# Fitting a minibinder to an HPt domain

The surface this binder covers is mostly helical, with a nonpolar patch of leucine, phenylalanine, methionine and valine bordered by polar and charged side chains, notably arginines. It belongs to an HPt domain-containing protein from Bacillota.

Target sequence: MTVKECYECLGADYEDVSCRLRSEERILKFLKMVLKDTSFKDLCDAMEEQDYEKAFRAVHTLKGVLLNLGLTVQGRYAAALTEALRGRQENEEIKPLFTQLVSSYGEMCSAIKELAETSETGGIQNG

Starting 65-residue minibinder: MSLDEVLIALYLLLKAGRFKKAKKLAKKWAKENGGINKEDAEMVLSFVKDSAKFYGPYEEEFEEN

Co-folded model of the target and the binder:
Amino acid sequence: MTVKECYECLGADYEDVSCRLRSEERILKFLKMVLKDTSFKDLCDAMEEQDYEKAFRAVHTLKGVLLNLGLTVQGRYAAALTEALRGRQENEEIKPLFTQLVSSYGEMCSAIKELAETSETGGIQNG
Amino acid sequence: MSLDEVLIALYLLLKAGRFKKAKKLAKKWAKENGGINKEDAEMVLSFVKDSAKFYGPYEEEFEEN
């Protein structure tokens, strides 16, 4: 699986991220950094604690991370949750948006992990 | 500092909300490297400019405080 194919599977914007990072190799480096990013874990922890100030800051950072890499599907979920959390108070929009983001983010991370493993082996496939 | 190293550093600074520091680093790198690698210098400057938009202002501290 190539970086471009991974973006296509995710419905992500490969041309956008290519404008910023130019090469698939560099884009892959940044995707691997997304896997190490703590903003999602921080968001989940904050949501369990019902600390909406912390949740807002975490998801706002996460939104930037995702959009910067052209991960537009997950980025839009993060953006919507950011707006729902802007008041730093519980409301009816937060939980559904958080649930959507959690599901989508998990799928994204699985795809990136598979891509990173394939690319680290030099893309060796049965041929 | 290589191109990849400066881009990673800028990514981390922007993620941390350190926009002024990211802009300073990008300008310094571009000045030091732009005589030899104009395209890379432009890329580094554009990276900070474009990437900052994605974080947006989440408080006034984000833009300038």

The binder's helix 1 lies across target Phe30 and Met33, while its helix 3 runs from target Arg22 toward Gly64 and Asn68. All structures and binding changes here are computed predictions, not measurements. Each trial mutates the parent sequence, meaning the best binder so far, and only a predicted improvement is carried forward.

## Helix 1 and helix 3

Trial 1 combines L7N and F54Q. Binder Leu7 rests on target Arg26 and Phe30, and binder Phe54 on target Arg20, Gly64, Leu67 and Asn68. The pair is predicted to weaken binding greatly. No reliable bound arrangement emerges, possibly because polar amides replace nonpolar side chains that gain from burial.

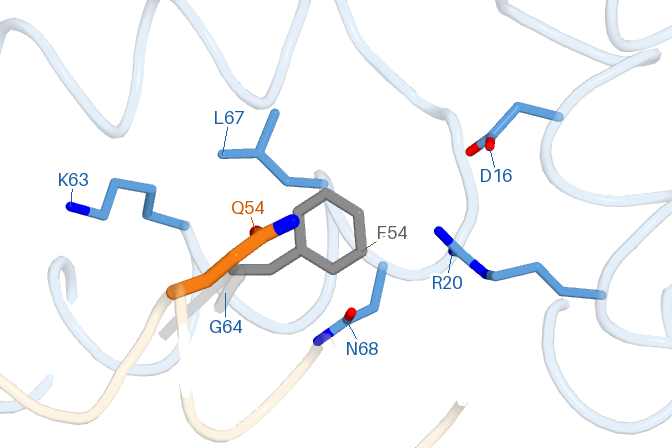
F54Q near target Arg20, Leu67 and Asn68, with the old side chain gray, the new one orange and target residues blue. In every panel, a dashed line is a polar contact in that particular model; the discussion ignores those that don't recur across predictions.

Trial 2 makes L3W and D4Y. Binder Leu3 grazes target Arg26, and binder Asp4 forms salt bridges with target Arg26 and Lys29. The modelled variant engages the target far less strongly than the parent sequence. It sits differently, with its Trp3 around target Phe30 and Met33 and its Tyr4 near Gly64. Trading a charged anchor for bulky rings may displace the helix.

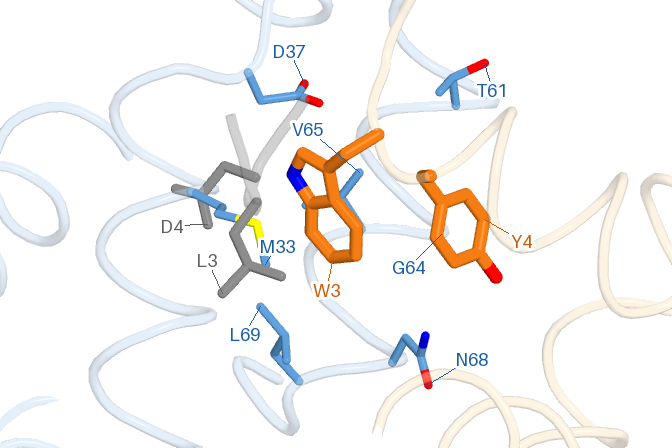
L3W and D4Y near target Met33, Gly64 and Val65, with the old binder overlaid on the new pose.

Trial 3 pairs L3A with D40L, at positions that only brush target Arg26 and Arg22, respectively. The predicted complex is about as tight as before. Neither new side chain keeps a steady contact, suggesting that these peripheral positions contribute little here.

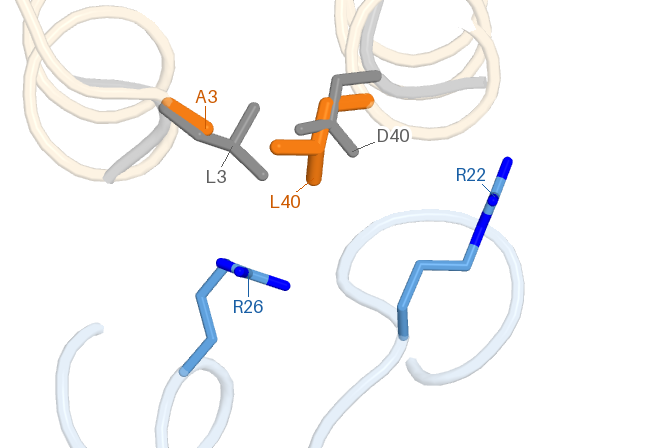
L3A and D40L with target Arg22 and Arg26.

## Helix 3 and the loops near target His60

Trial 4 makes F54L and Y58K. Binder Phe54 spans target Arg20 to Asn68, and binder Tyr58 leans on target His60. The target is expected to be bound worse than by the parent sequence. Leucine keeps target Leu67 and Asn68 but loses Arg20 and Gly64, while lysine still meets His60. Losing either ring could be responsible.

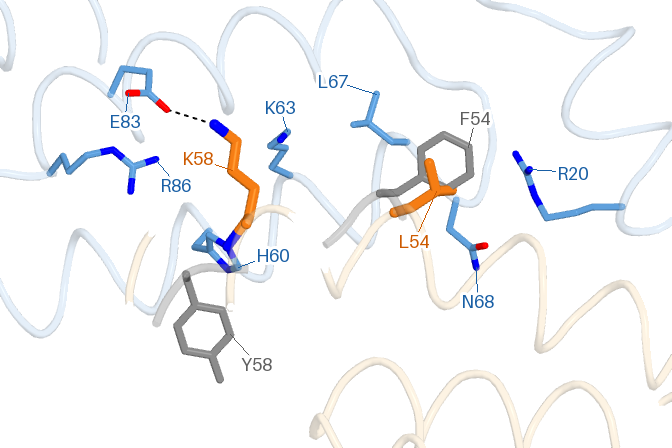
F54L and Y58K with target Arg20, His60, Leu67 and Asn68.

Trial 5 replaces the same rings through F54E and Y58V, and adds K15Q. Binder Lys15 pairs with target Asp37 and lies against Thr61 and Val65. The variant is expected to fall far short of the parent sequence in binding. It cannot be placed confidently, and both the lost salt bridge and a charge beside target Leu67 are plausible causes.

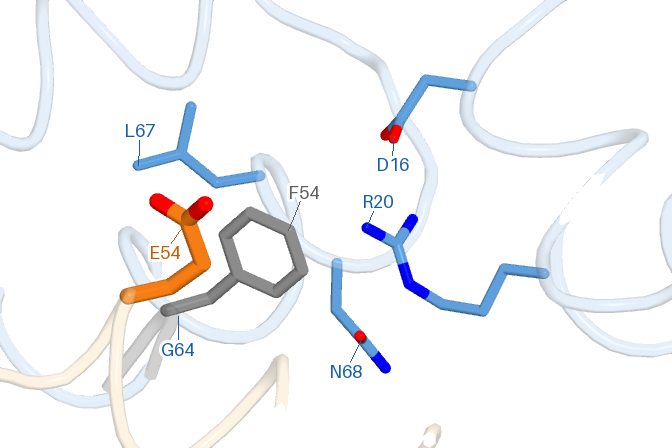
F54E with target Asp16, Arg20, Leu67 and Asn68.

Trial 6 introduces G17R and Y55F. Binder Gly17, in a loop, has no steady partner, while binder Tyr55 covers target Gly64 and Val65 and makes a backbone hydrogen bond with His60. Predicted binding is improved, and both mutations enter the parent sequence. The new Arg17 hydrogen-bonds to target His60 and Thr61, and the new Phe55 keeps the ring's packing without the hydrogen bond. The gain could come from the arginine's bonds, from having no hydroxyl to bury, or both.

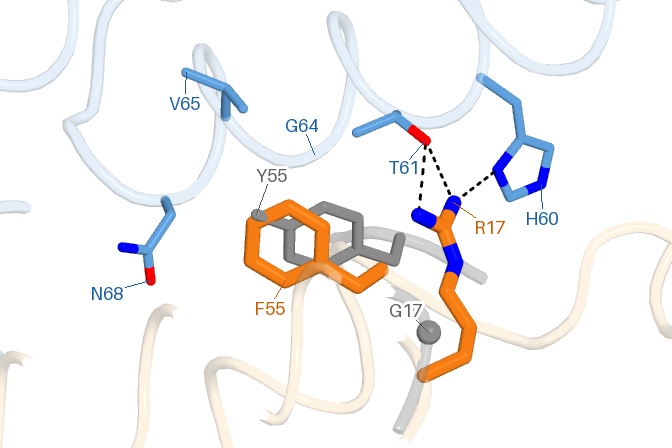
Y55F and G17R with target His60, Thr61, Gly64 and Val65.

## Along helix 3 and its flanks

Trial 7 combines L3R, F47I and F55S. Binder Leu3 now rests on target Arg26, binder Phe47 on target Arg20, Leu21 and Phe30, and binder Phe55 on target Gly64 and Val65. These mutations are predicted to weaken binding sharply, leaving no dependable pose. Removing both rings probably costs packing, and the added arginine may repel target Arg26.

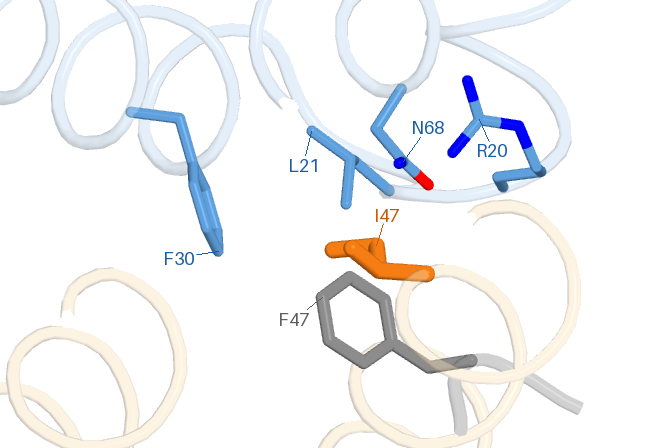
F47I with target Arg20, Leu21, Phe30 and Asn68.

Trial 8 makes F47H and Y58Q. Binder Phe47 sits over target Leu21, while binder Tyr58 now touches target Phe56, Arg57 and His60 and hydrogen-bonds to Thr61. The variant is predicted to engage the target much less strongly. Histidine only skims the surface, and glutamine makes just a backbone hydrogen bond with target His60. Smaller, more polar side chains seem to cover these sites poorly, though their effects are not separated.

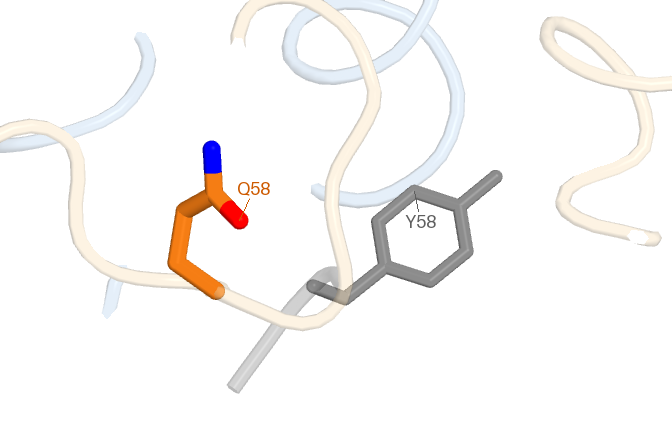
Y58Q, with the old binder overlaid on the new pose and no target residue near enough to draw.

Trial 9 tests E39K and E61D. Binder Glu39 brushes target Arg22, and binder Glu61 pairs with target Arg86 but also lies near Glu83. The computed complex is essentially no tighter or looser. Lysine still grazes target Arg22, and aspartate loses contact, perhaps giving up an attraction and a repulsion that roughly cancel.

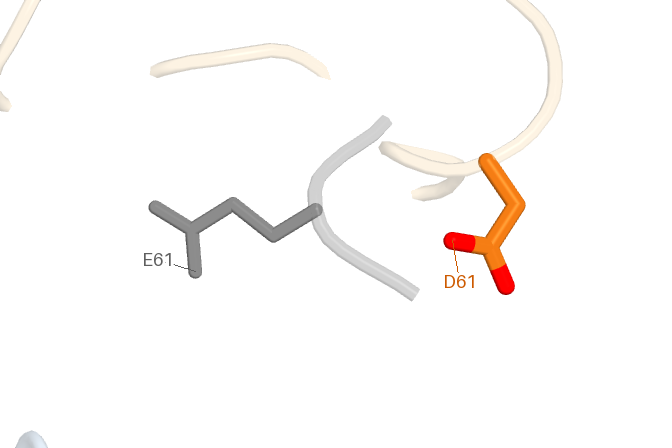
E61D, with the old binder superimposed on the new pose and no target residue within drawing range.

Trial 10 brings together R17S, M43L and F54V. Binder Arg17 bonds to target His60 and Thr61, binder Met43 touches target Leu21, Arg22 and Arg26, and binder Phe54 spans target Arg20 to Asn68. The target is predicted to be bound better, so this variant becomes the parent sequence. Its Ser17 loses contact, and its Leu43 keeps only target Arg22. Its Val54 holds target Leu67 and Asn68 and adds a backbone hydrogen bond with Lys63. Binder Ser51 gains a hydrogen bond to target Arg20, and binder Phe55 reaches target Asn68. Helix 3 may settle more snugly, but no single mutation can be credited.

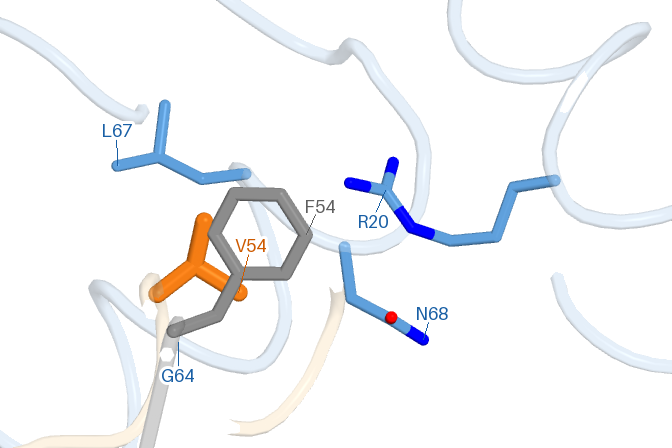
F54V with target Arg20, Gly64, Leu67 and Asn68.

## Around target Arg20 and Asn68

Trial 11 makes F47Y and D50S. Binder Phe47 lies against target Arg20 and Leu21, while binder Asp50 hardly reaches that arginine. The variant is expected to roughly equal the parent sequence in binding. Tyrosine preserves the packing and hydrogen-bonds to target Asn68, and serine bonds to target Arg20. These bonds may only repay the cost of shedding water.

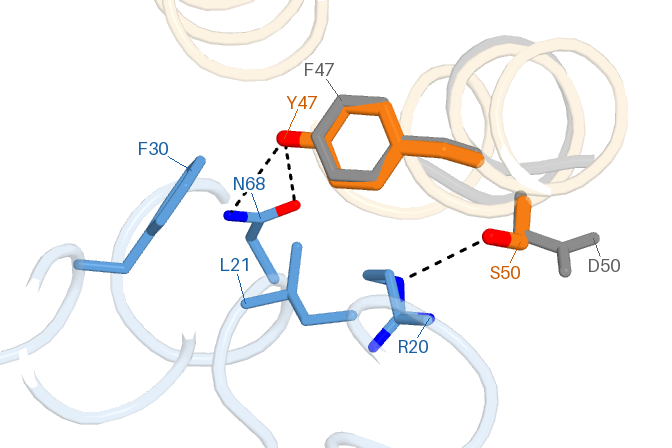
F47Y and D50S with target Arg20, Leu21 and Asn68.

Trial 12 pairs F47Y, again over target Leu21, with S51A. Binder Ser51 hydrogen-bonds to target Arg20 and Asn68. Predicted binding is impaired. Tyrosine makes the same contacts as in trial 11, but alanine scarcely meets target Asn68. Losing the serine hydroxyl may matter in this particular combination.

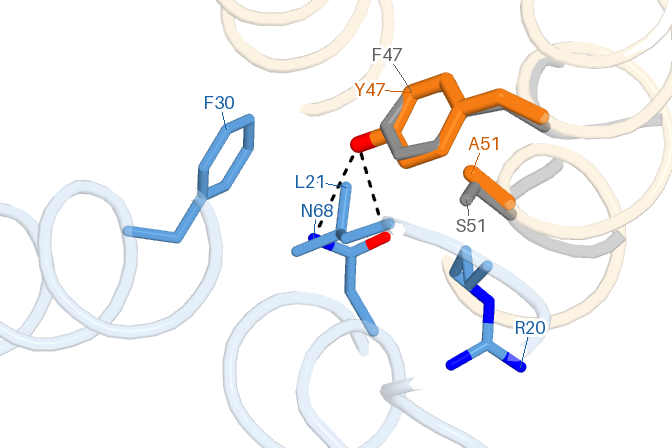
F47Y and S51A with target Arg20, Leu21 and Asn68.

Trial 13 tests S17R and V54L. Binder Ser17 has no steady partner, and binder Val54 contacts target Lys63, Leu67 and Asn68. The pair is predicted to leave binding about unchanged. Arginine regains target His60 and Thr61, leucine keeps valine's packing, and the loop after binder helix 3 gains contacts. Lost hydrogen bonds to target Lys63 and Arg20 may offset these gains.

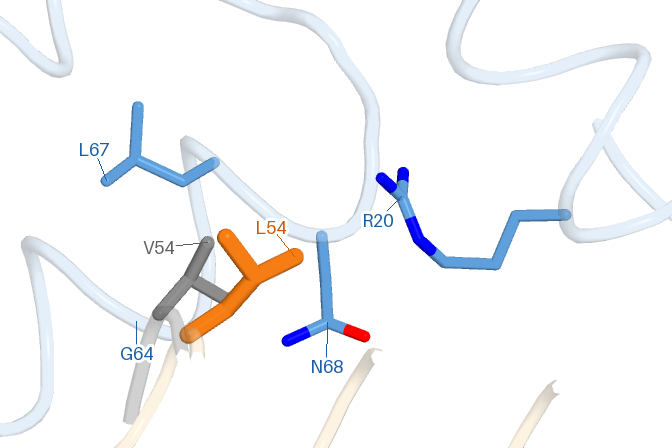
V54L with target Arg20, Gly64, Leu67 and Asn68.

Trial 14 combines L14V, L43F and D50S. Binder Leu14 makes no steady contact, binder Leu43 rests on target Arg22, and binder Asp50 grazes target Arg20. The modelled variant engages the target less strongly. Phenylalanine spreads over target Arg20, Leu21 and Arg22, and binder Ser50 bonds to target Arg20 as binder Ser51 lets go of it. Valine stays off the target, and binder Leu3 loses its packing against target Arg26. These mixed changes do not clearly explain the decline.

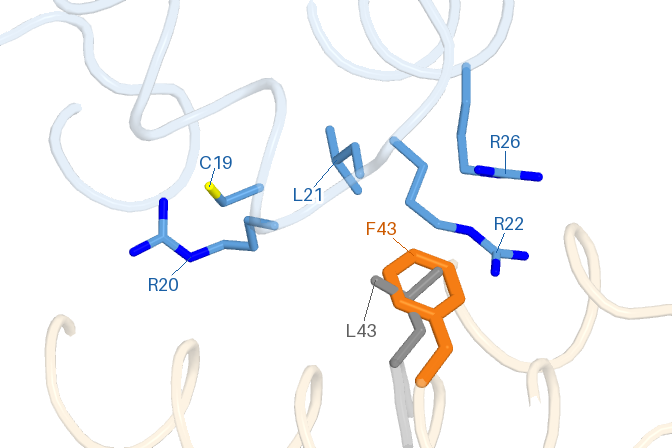
L43F with target Arg20, Leu21 and Arg22.

Trial 15 makes S17R, S51A and V54L, replacing the binder's free loop serine, its serine bonded to target Arg20 and Asn68, and its valine against target Leu67. The predicted complex is about as tight as with the parent sequence. Alanine loses those bonds, while arginine bonds to target His60 and Thr61 and binder Glu59 pairs with target Arg88. Only S51A separates this from trial 13, so that hydroxyl appears dispensable in this setting.

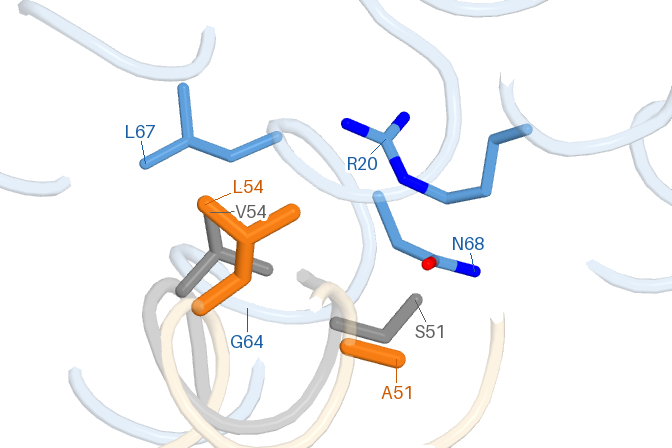
V54L and S51A with target Arg20, Leu67 and Asn68.

## Around target Leu21, Phe30 and Met33

Trial 16 introduces I8T and F47I. Binder Ile8 presses on target Phe30 and Met33, and binder Phe47 on target Arg20 and Leu21. The target is expected to be bound far worse, and the binder's placement becomes uncertain. Threonine brings a hydroxyl to a nonpolar patch and isoleucine lacks a broad, flat face, so either could spoil the fit.

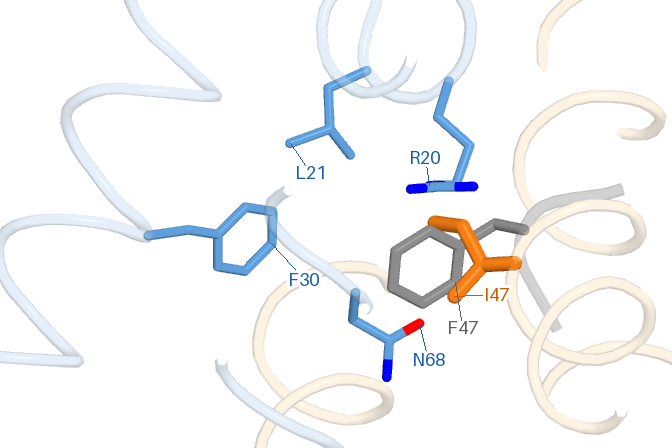
F47I with target Arg20, Leu21 and Phe30.

Trial 17 combines L7T, L12I and D50I. Binder Leu7 rests on target Arg26, binder Leu12 has no steady contact, and binder Asp50 brushes target Arg20. The variant is expected to bind far less well than the parent sequence, and no convincing pose appears. All the new side chains branch at the beta carbon, which may destabilize the helices, and threonine may also weaken packing.

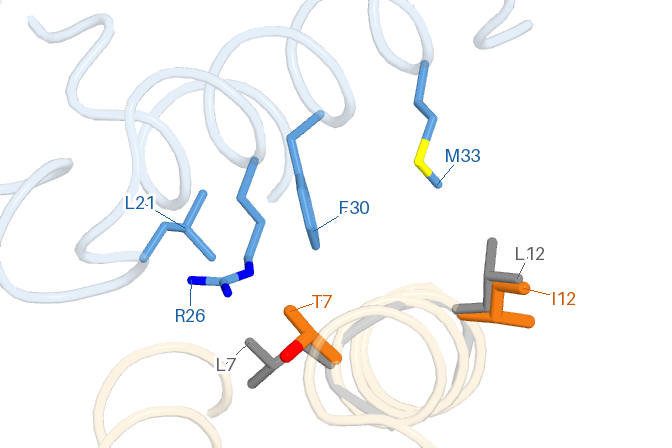
L7T and L12I near target Arg26, Phe30 and Met33, with the variant overlaid on the earlier design's pose.

## The whole interface

The best design comes from trial 10 and is predicted to bind far better than the start. Its net mutations are G17S, M43L, F54V and Y55F.

Final sequence: MSLDEVLIALYLLLKASRFKKAKKLAKKWAKENGGINKEDAELVLSFVKDSAKVFGPYEEEFEEN

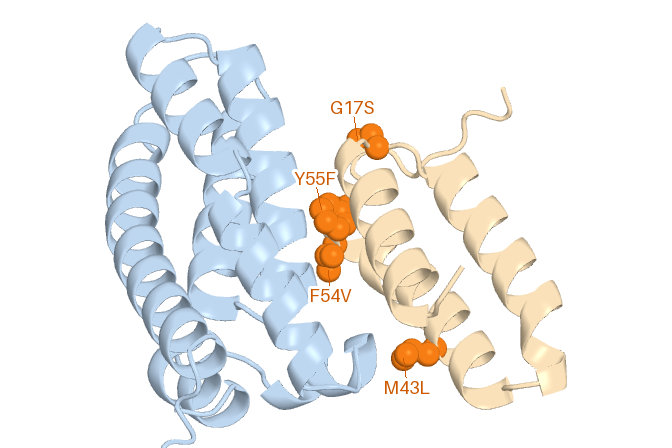
The final complex, with the target pale blue, the binder pale orange and side chains that differ from the start as orange spheres.

On binder helix 1, the predictions favor keeping nonpolar Leu7 against target Arg26, and Ile8 and aromatic Tyr11 over target Phe30 and Met33. Salt bridges flank them, from binder Asp4 to target Arg26 and Lys29 and from binder Lys15 to target Asp37.

On binder helix 3, they favor phenylalanine or possibly tyrosine at 47 over target Arg20 and Leu21, a nonpolar residue such as valine at 54 beside target Leu67, and phenylalanine at 55 over target Gly64 and Val65. Leucine suits binder position 43, while the value of binder Ser51's hydrogen bonds seems to depend on context.

Although the mutations come in groups, the predictions argue against polar replacements at binder positions 7, 8, 54 and 55, isoleucine or histidine at 47, and bulky rings at 3 and 4 together. They favor preserving nonpolar packing over simply adding hydrogen bonds.